# Shaping a minibinder against a Bacillaceae flavoprotein

The starting design is a helical minibinder of 63 residues, set against a flavoprotein from Bacillaceae. The target sequence may represent just one domain of that protein.

Target: MEQEFKSFLNHYLQVWRESSIEEMKELISKDYQAREIRGNQIDDFGYDESVKGWEQGFRYVKENEGIWDLKELAVIPLKEDEVMAVLSASIIIKGERIGTANLFFDTFKKDGEGSWKQARSYVETGISPERIGTLQLEQHI

Starting binder: MKSAKEYWEEILSKFPKEDAEEVLESLGFSKDDPAQVYAALPMLIISRQVYGGSNKTLKELGQ

The two are predicted to dock like this:
């Protein structure tokens, strides 16, 4: 259960690190819904727009010889086949971190065939990478 | 596991109600699901750590 999801998440992150668009498409649910926050703007979109965003980002990183700096900040079980992961992403180009980090609150669900898929995301953009590195996520249970 | 109501009351003892409600809405979570209510804590905690304990949500502070 936890080990199965952690194995999936490690694979998901590796696909992202490799900018493997065709594999990433297979890890996203067709019913995917995203909310992205950029300053005061809220952008809600589904699978097709999400894929276009992944394609653009992966192309940018590949074309600039960049490296994805991905961090797993938390993994939170929601239901038997549903888990939320809190992730951060930023880009390093030629040894320099470019811009800001994105903070992801991603919900993953296991489908009826037993495959984990990304089902929903809430994304904060423009986050200071230094603040990401100092976060302490102590959970009260 | 605590009930959704118990988690909700705990959240409201530490965070403004408006922030907690905005976080649930933004995540697509239900106040009636205890695991989803509990899972809103990371977003609320990150807001406090990243933005200095403001009552604003992450979306309001990420401008």
């Amino acid at each position: 259960m936890e080990q199965e999801f952690k194995s999936f998440l490690n694979h998901y992150l590796q696909v992202w690190r490799e900018s493997s668009i065709e594999e990433m498409k297979e890890l996203i649910s067709k019913d995917y819904q995203a909310r992205e926050i950029r300053g005061n703007q809220i952008d809600d979109f589904g699978y097709d727009e999400s894929v276009k965003g992944w394609e653009q980002g992966f192309r940018y990183v590949k074309e600039n010889e960049g490296i994805w700096d991905l961090k797993e900040l938390a993994v939170i079980p929601l239901k038997e086949d549903e888990v939320m992961a809190v992730l951060s992403a930023s880009i390093i180009i030629k040894g320099e971190r470019i811009g800001t980090a994105n903070l992801f609150f991603d919900t993953f669900k296991k489908d009826g065939e037993g495959s984990w898929k990304q089902a929903r995301s809430y994304v904060e953009t423009g986050i200071s990478p230094e603040r990401i590195g100092t976060l302490q996520l102590e959970q009260h249970i | 596991m605590k009930s959704a109501k118990e988690y909700w009351e705990e959240i409201l003892s530490k965070f403004p109600k408006e922030d907690a409600e905005e976080v649930l809405e933004s995540l697509g979570f239900s106040k009636d699901d205890p695991a989803q209510v509990y899972a809103a804590l990371p977003m609320l905690i990150i807001s406090r750590q990243v933005y200095g304990g403001s009552n604003k949500t992450l979306k309001e502070l990420g401008q």

Nothing here was measured in a lab: the structures and all effects on binding are a model's predictions.

The binder's third helix supplies much of the interface. Its Ala35, Pro42 and Met43 rest on target strands bearing Leu78, Ile76, Phe105 and Tyr122, while its Ile46 nestles among target Leu103, Phe105, Leu135 and Leu137. Alongside them, binder Ser26 and Leu27 in helix 2 and Phe29 in the following loop extend this largely hydrophobic contact.

Each mutant is built on the current lead, the best design so far, and compared with it.

## 1. Leu27→Phe

With Leu27→Phe in helix 2, predicted binding is weaker. The leucine lies against target Met84 and Phe105, and its backbone hydrogen-bonds to target Arg120. A rigid aromatic ring may be too bulky here, though the model cannot place the mutant reliably enough to show a clash. Leucine stays.

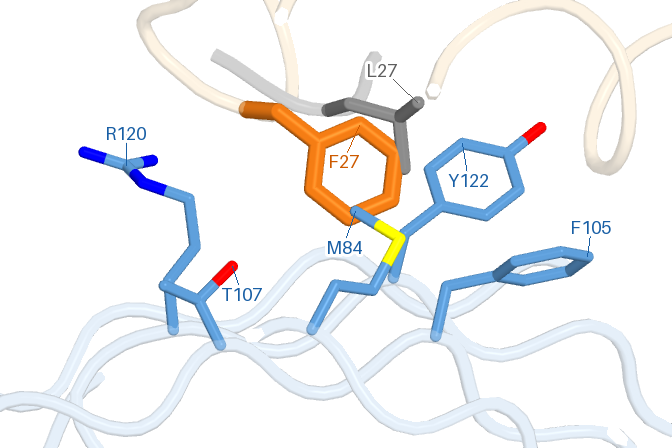
Leu27→Phe, with the old side chain in gray, the new one in orange, and target Met84, Phe105, Arg120 and Tyr122 in blue. These views use one predicted model apiece and draw its polar contacts as dashes; the description keeps to bonds found in a majority of the models.

## 2. Lys2→Ser and Leu58→His

Pairing Lys2→Ser with Leu58→His gives a poorer predicted binder. Binder Lys2, in the opening loop, only grazes target Ile141, and Leu58 in helix 4 has no lasting contact with the target. The mutant's placement is uncertain, so contacts neither explain the loss nor assign it to one change. Both are dropped.

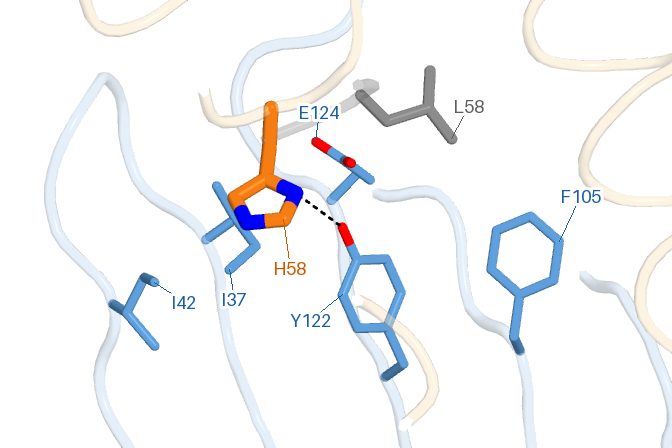
Leu58→His, shown with target Ile37, Phe105, Tyr122 and Glu124.

## 3. Tyr38→Ser

Tyr38→Ser leaves computed binding about level. The tyrosine in helix 3 leans on target Ile141, which the shorter serine hardly reaches. Elsewhere, binder Ser26 gains a backbone hydrogen bond to target Arg120. The ring seems dispensable in this setting, but removing it brings no advantage, so it stays.

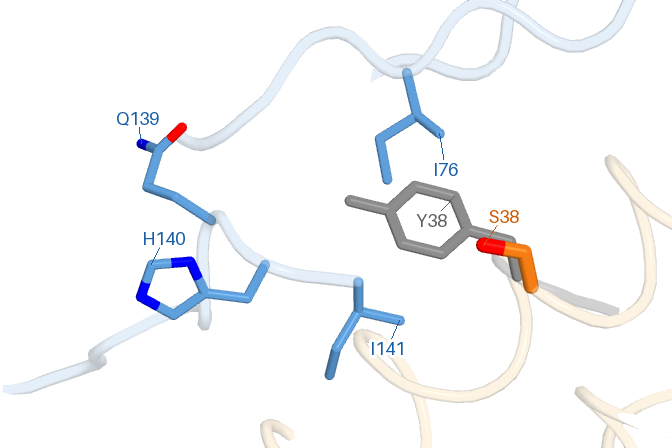
Tyr38→Ser, shown with target Ile76, His140 and Ile141.

## 4. Glu10→Asp

After Glu10→Asp, the design is about as likely to bind, by the model. This helix 1 glutamate has no regular partner on the target, and aspartate keeps its charge on a shorter side chain. How the mutant docks is unclear, and the change is not kept.

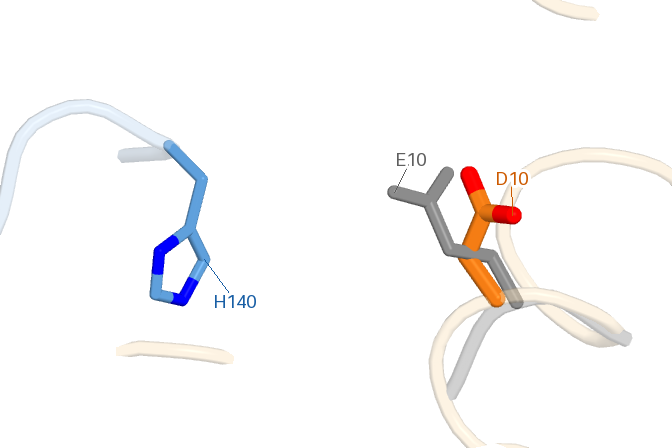
Glu10→Asp, shown with target His140.

## 5. Glu10→Lys

Reversing the charge with Glu10→Lys makes little difference to predicted binding. Again the mutant has no reliable placement. Since glutamate, aspartate and lysine fare alike, charge at this position probably matters little to the target. The starting design remains the current lead.

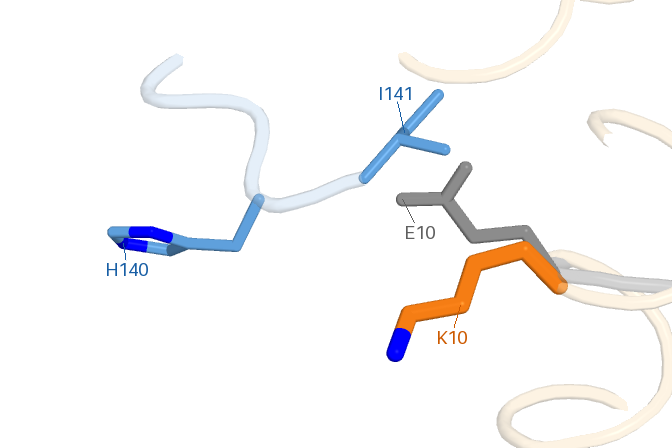
Glu10→Lys, shown with target His140 and Ile141.

## 6. Lys59→Arg

Computed binding holds steady with Lys59→Arg in helix 4. Both side chains are long and positive, and neither engages the target consistently. Arginine's extra hydrogen-bonding capacity apparently goes unused, and lysine is retained.

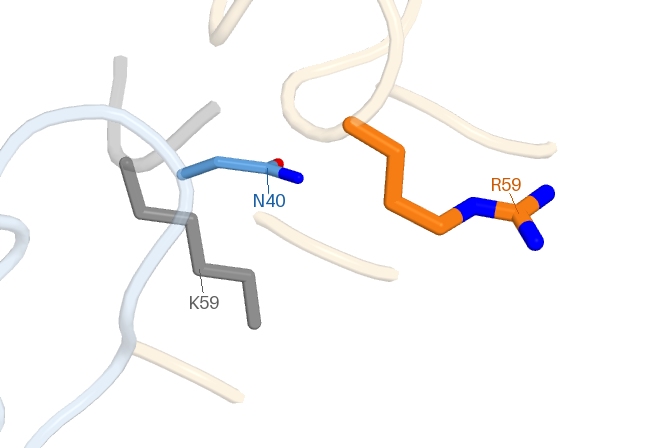
Lys59→Arg and target Asn40, with the old binder laid onto the new pose.

## 7. Lys14→His

Lys14→His yields a comparable predicted binder. The helix 1 lysine merely brushes target His140, so there may be little to lose. The mutant's docking is too uncertain to say what histidine does, and the current lead stands.

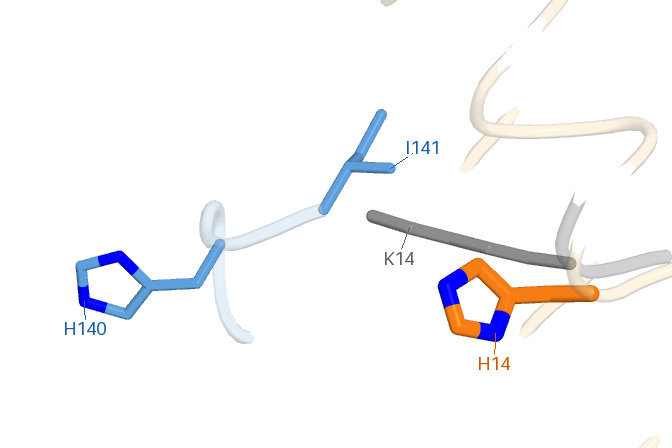
Lys14→His, shown with target His140 and Ile141.

## 8. Gly62→Arg

Gly62→Arg is predicted to strengthen binding. Glycine, near the end of helix 4, scarcely meets target Gly39. Arginine lies along target Ile37 and Gly39, hydrogen-bonds to Tyr122 and forms a salt bridge with Glu124. It seems to suit this mixed surface, offering a hydrocarbon stem for packing and a positive tip for the acid.

Elsewhere, binder Glu25 gains a salt bridge to target Arg35 and binder Val50 reaches target Leu103, while binder Leu27 leaves target Phe105. This mutant becomes the current lead.

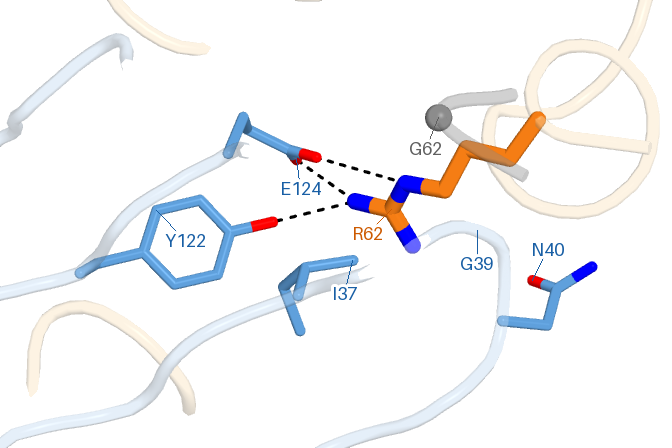
Gly62→Arg, shown with target Ile37, Gly39, Tyr122 and Glu124.

## 9. Ala39→Met

Computed binding goes down with Ala39→Met. The helix 3 alanine sits in light contact with target Ile76, Leu78 and Met84. Methionine matches their greasy character, but light contact need not mean spare room. Crowding is a plausible cause, though there is no dependable mutant structure to confirm it. Alanine stays.

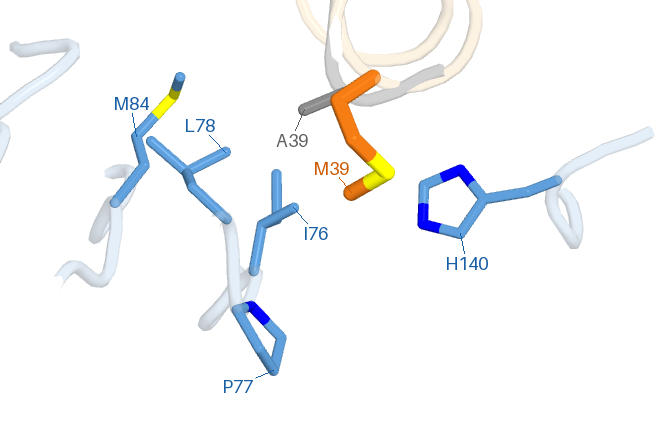
Ala39→Met, shown with target Ile76, Leu78 and Met84.

## 10. Ser47→Leu and Lys59→Tyr

Together, Ser47→Leu and Lys59→Tyr make a far better predicted binder. In helix 3, serine only skims target Phe105 and Glu124, whereas leucine packs against both. In helix 4, tyrosine keeps the backbone hydrogen bond that Lys59 now makes to target Asn40 and adds packing there. Binder Arg62 also engages that asparagine, and binder Ile45 meets target His140.

Covering an aromatic ring with a nonpolar side chain is an appealing explanation, but this mutant alone cannot divide the credit. Both changes carry forward.

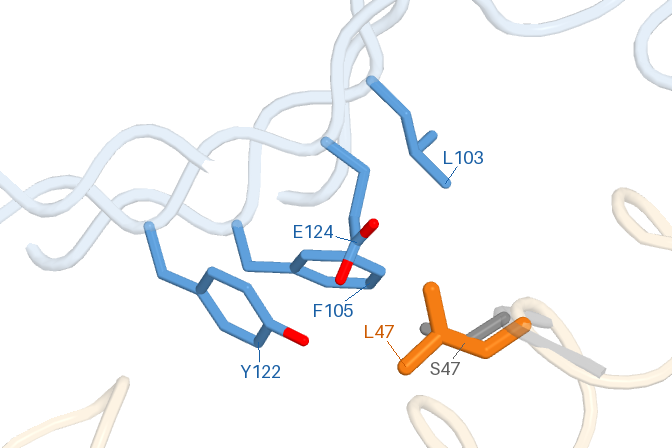
Ser47→Leu, shown with target Leu103, Phe105, Tyr122 and Glu124.

## 11. Ser26→Gln and Tyr38→Gln

With Ser26→Gln and Tyr38→Gln, predicted binding is much weaker. Binder Gln26 preserves serine's hydrogen bond to target Arg35 and its contact with Tyr122, but loses the backbone bond to Arg120. Binder Tyr38, which in the current lead hydrogen-bonds to the backbone of target His140, gives way to a glutamine with no stable partner.

The losses spread: binder Glu25, Ile46 and Val50 let go of target Arg35, Phe105 and Leu135, respectively. The earlier tolerance of serine at position 38 casts suspicion on Gln26, but that involved another residue in another background. Neither change is kept.

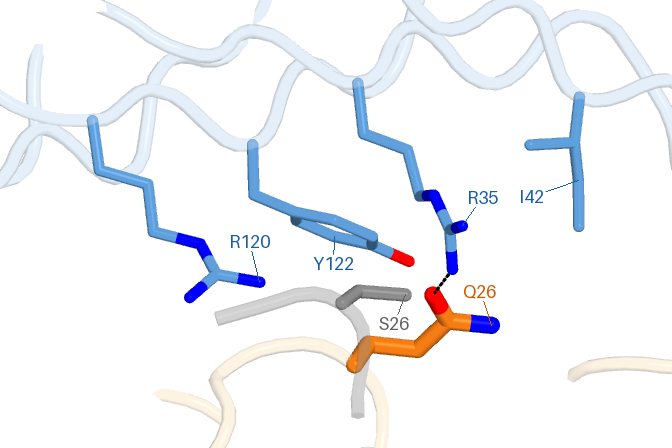
Ser26→Gln, shown with target Arg35, Arg120 and Tyr122.

## 12. Tyr59→Lys

Restoring lysine with Tyr59→Lys leaves predicted binding essentially unchanged. Lysine makes the same backbone bond and packing contact with target Asn40, although binder Ile45 slips off target His140. Because Leu47 is still present, this points to Ser47→Leu as the main source of the large gain in mutant 10. The current lead keeps Tyr59.

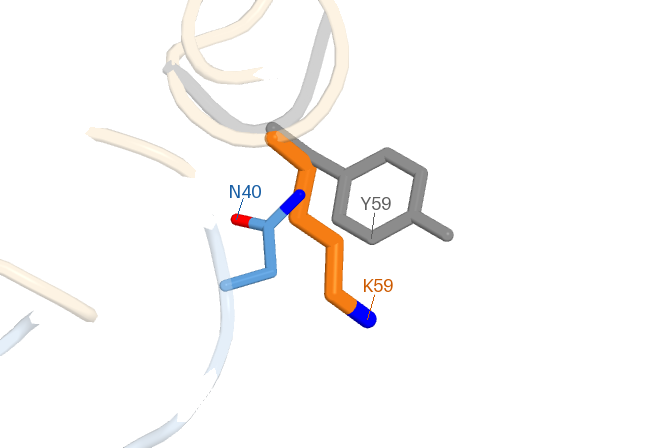
Tyr59→Lys, shown with target Asn40.

## 13. Pro42→Ile

Pro42→Ile makes the design more likely to bind, by the model. Both residues touch target Ile76, but now binder Tyr38 and Ala39 join in. Binder Arg62 regains its hydrogen bond to target Tyr122, while binder Leu27 and Met43 lose contact with target Tyr122 and Met84, respectively.

Proline cannot donate a helical backbone hydrogen bond, so replacing it may let helix 3 settle more favorably while keeping a hydrophobic contact. Ile42 joins the current lead.

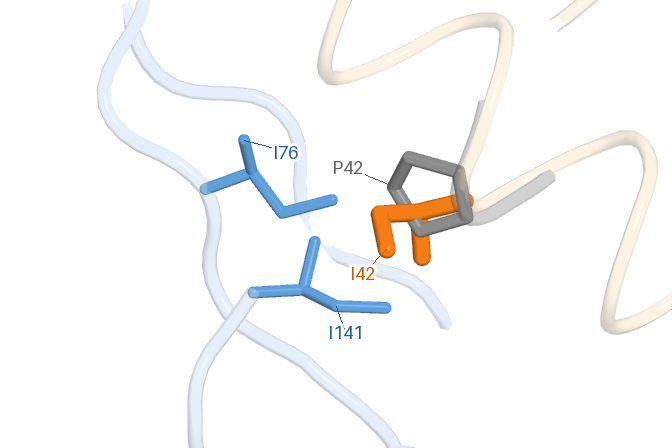
Pro42→Ile, shown with target Ile76 and Ile141.

## 14. Arg62→Glu

Arg62→Glu is predicted to weaken binding. Glutamate keeps none of arginine's contacts with target Ile37, Gly39, Asn40, Tyr122 and Glu124, and binder Tyr59 also parts from target Asn40. A negative side chain cannot replace the salt bridge and may be repelled by target Glu124, supporting the case for a positive charge here. Arginine stays.

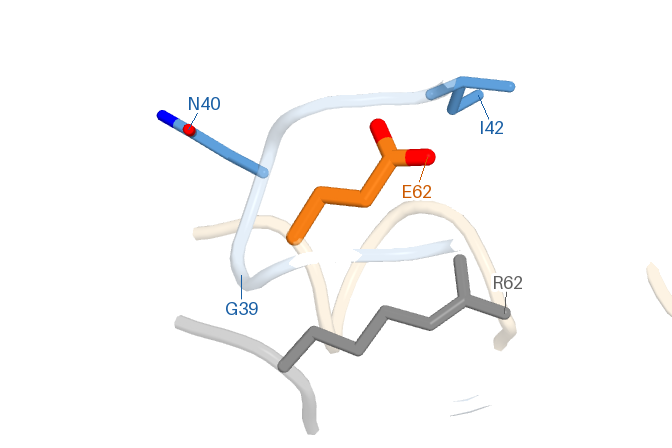
Arg62→Glu and target Gly39, Asn40 and Ile42, with the old binder laid onto the new pose.

## 15. Tyr59→Thr

Computed binding barely moves with Tyr59→Thr. The much smaller threonine still rests against target Asn40 and preserves the backbone hydrogen bond. That bond needs no particular side chain, which may explain the position's tolerance. The current lead is unchanged.

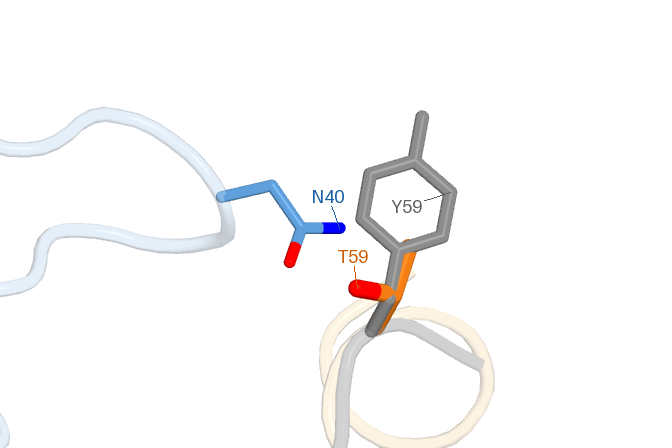
Tyr59→Thr, shown with target Asn40.

## 16. Met43→Ala

Computed binding goes up with Met43→Ala. Methionine in helix 3 spans target Phe105 and Tyr122, while alanine touches only Phe105. Binder Leu27 now packs against both rings, giving up target Met84, and binder Ile46 gains target Leu103. Binder Ala39 loses its contact with target Ile76, and binder Arg62 its hydrogen bond to target Tyr122.

The smaller residue may give its neighbors room to fit the aromatic surface better. Ala43 is carried forward.

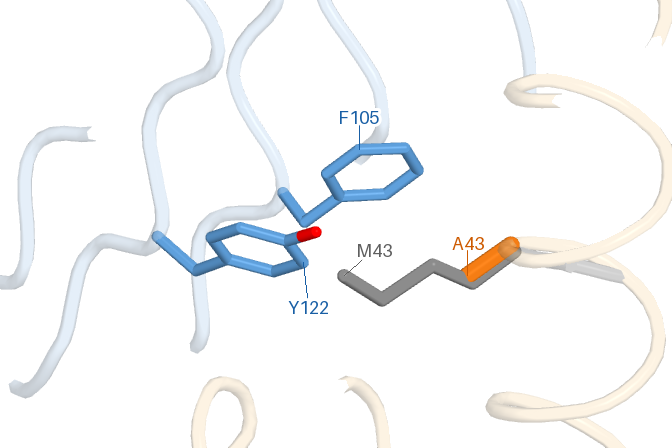
Met43→Ala, shown with target Phe105 and Tyr122.

## 17. Asn55→Glu and Tyr59→Arg

Combining Asn55→Glu with Tyr59→Arg produces a similar predicted binder. Loop position 55 has no persistent target contact either way, and Arg59 maintains tyrosine's interactions with target Asn40. Binder Glu22 comes close to the like-charged target Glu124, and binder Tyr38 loses its bond to target His140, with no evident net cost. Neither change is adopted.

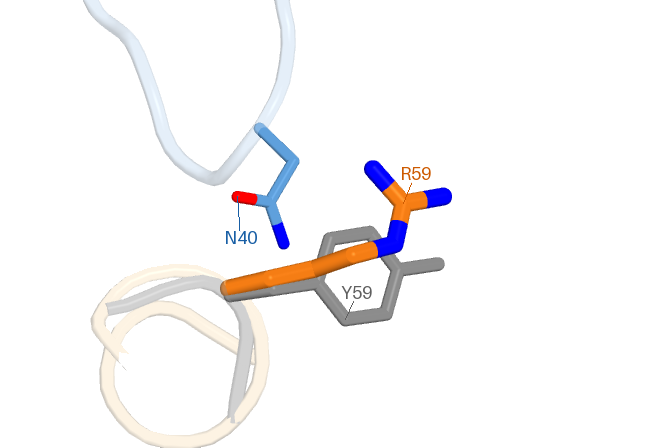
Tyr59→Arg, shown with target Asn40.

## What this target wants from a binder

The best design overall is mutant 16, carrying Pro42→Ile, Met43→Ala, Ser47→Leu, Lys59→Tyr and Gly62→Arg. It is a far better predicted binder than the start, and the model is confident about its interface.

Final binder: MKSAKEYWEEILSKFPKEDAEEVLESLGFSKDDPAQVYAALIALIILRQVYGGSNKTLYELRQ

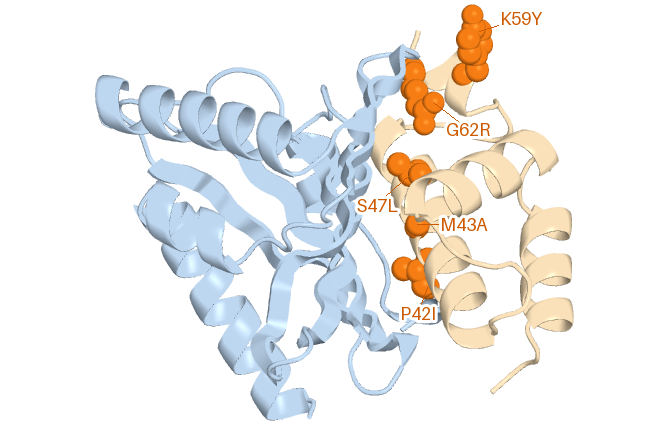
The final complex, with the target in pale blue, the binder in pale orange and side chains that differ from the start as orange spheres.

The predictions favor a hydrophobic face on helix 3, fitted to the target's strands. Binder Ile42 covers target Ile76, and binder Leu47 covers target Phe105, Tyr122 and Glu124. Binder Ile46 and Val50, never varied here, share the patch around target Leu103 and Leu135. Size matters too: alanine is preferred to methionine at binder positions 39 and 43, and leucine to phenylalanine at 27.

Around that core, the predictions favor arginine at binder position 62, within reach of target Glu124. Binder Ser26, bonded to target Arg35 and Arg120, looks worth preserving, although it was never changed alone. Binder positions 10, 14 and 59 tolerate the substitutions tried.

By the model, the things to avoid are extra bulk at binder positions 27, 39 and 43, proline at 42, a small polar serine at 47, glutamines at 26 and 38 together, and a negative charge at 62.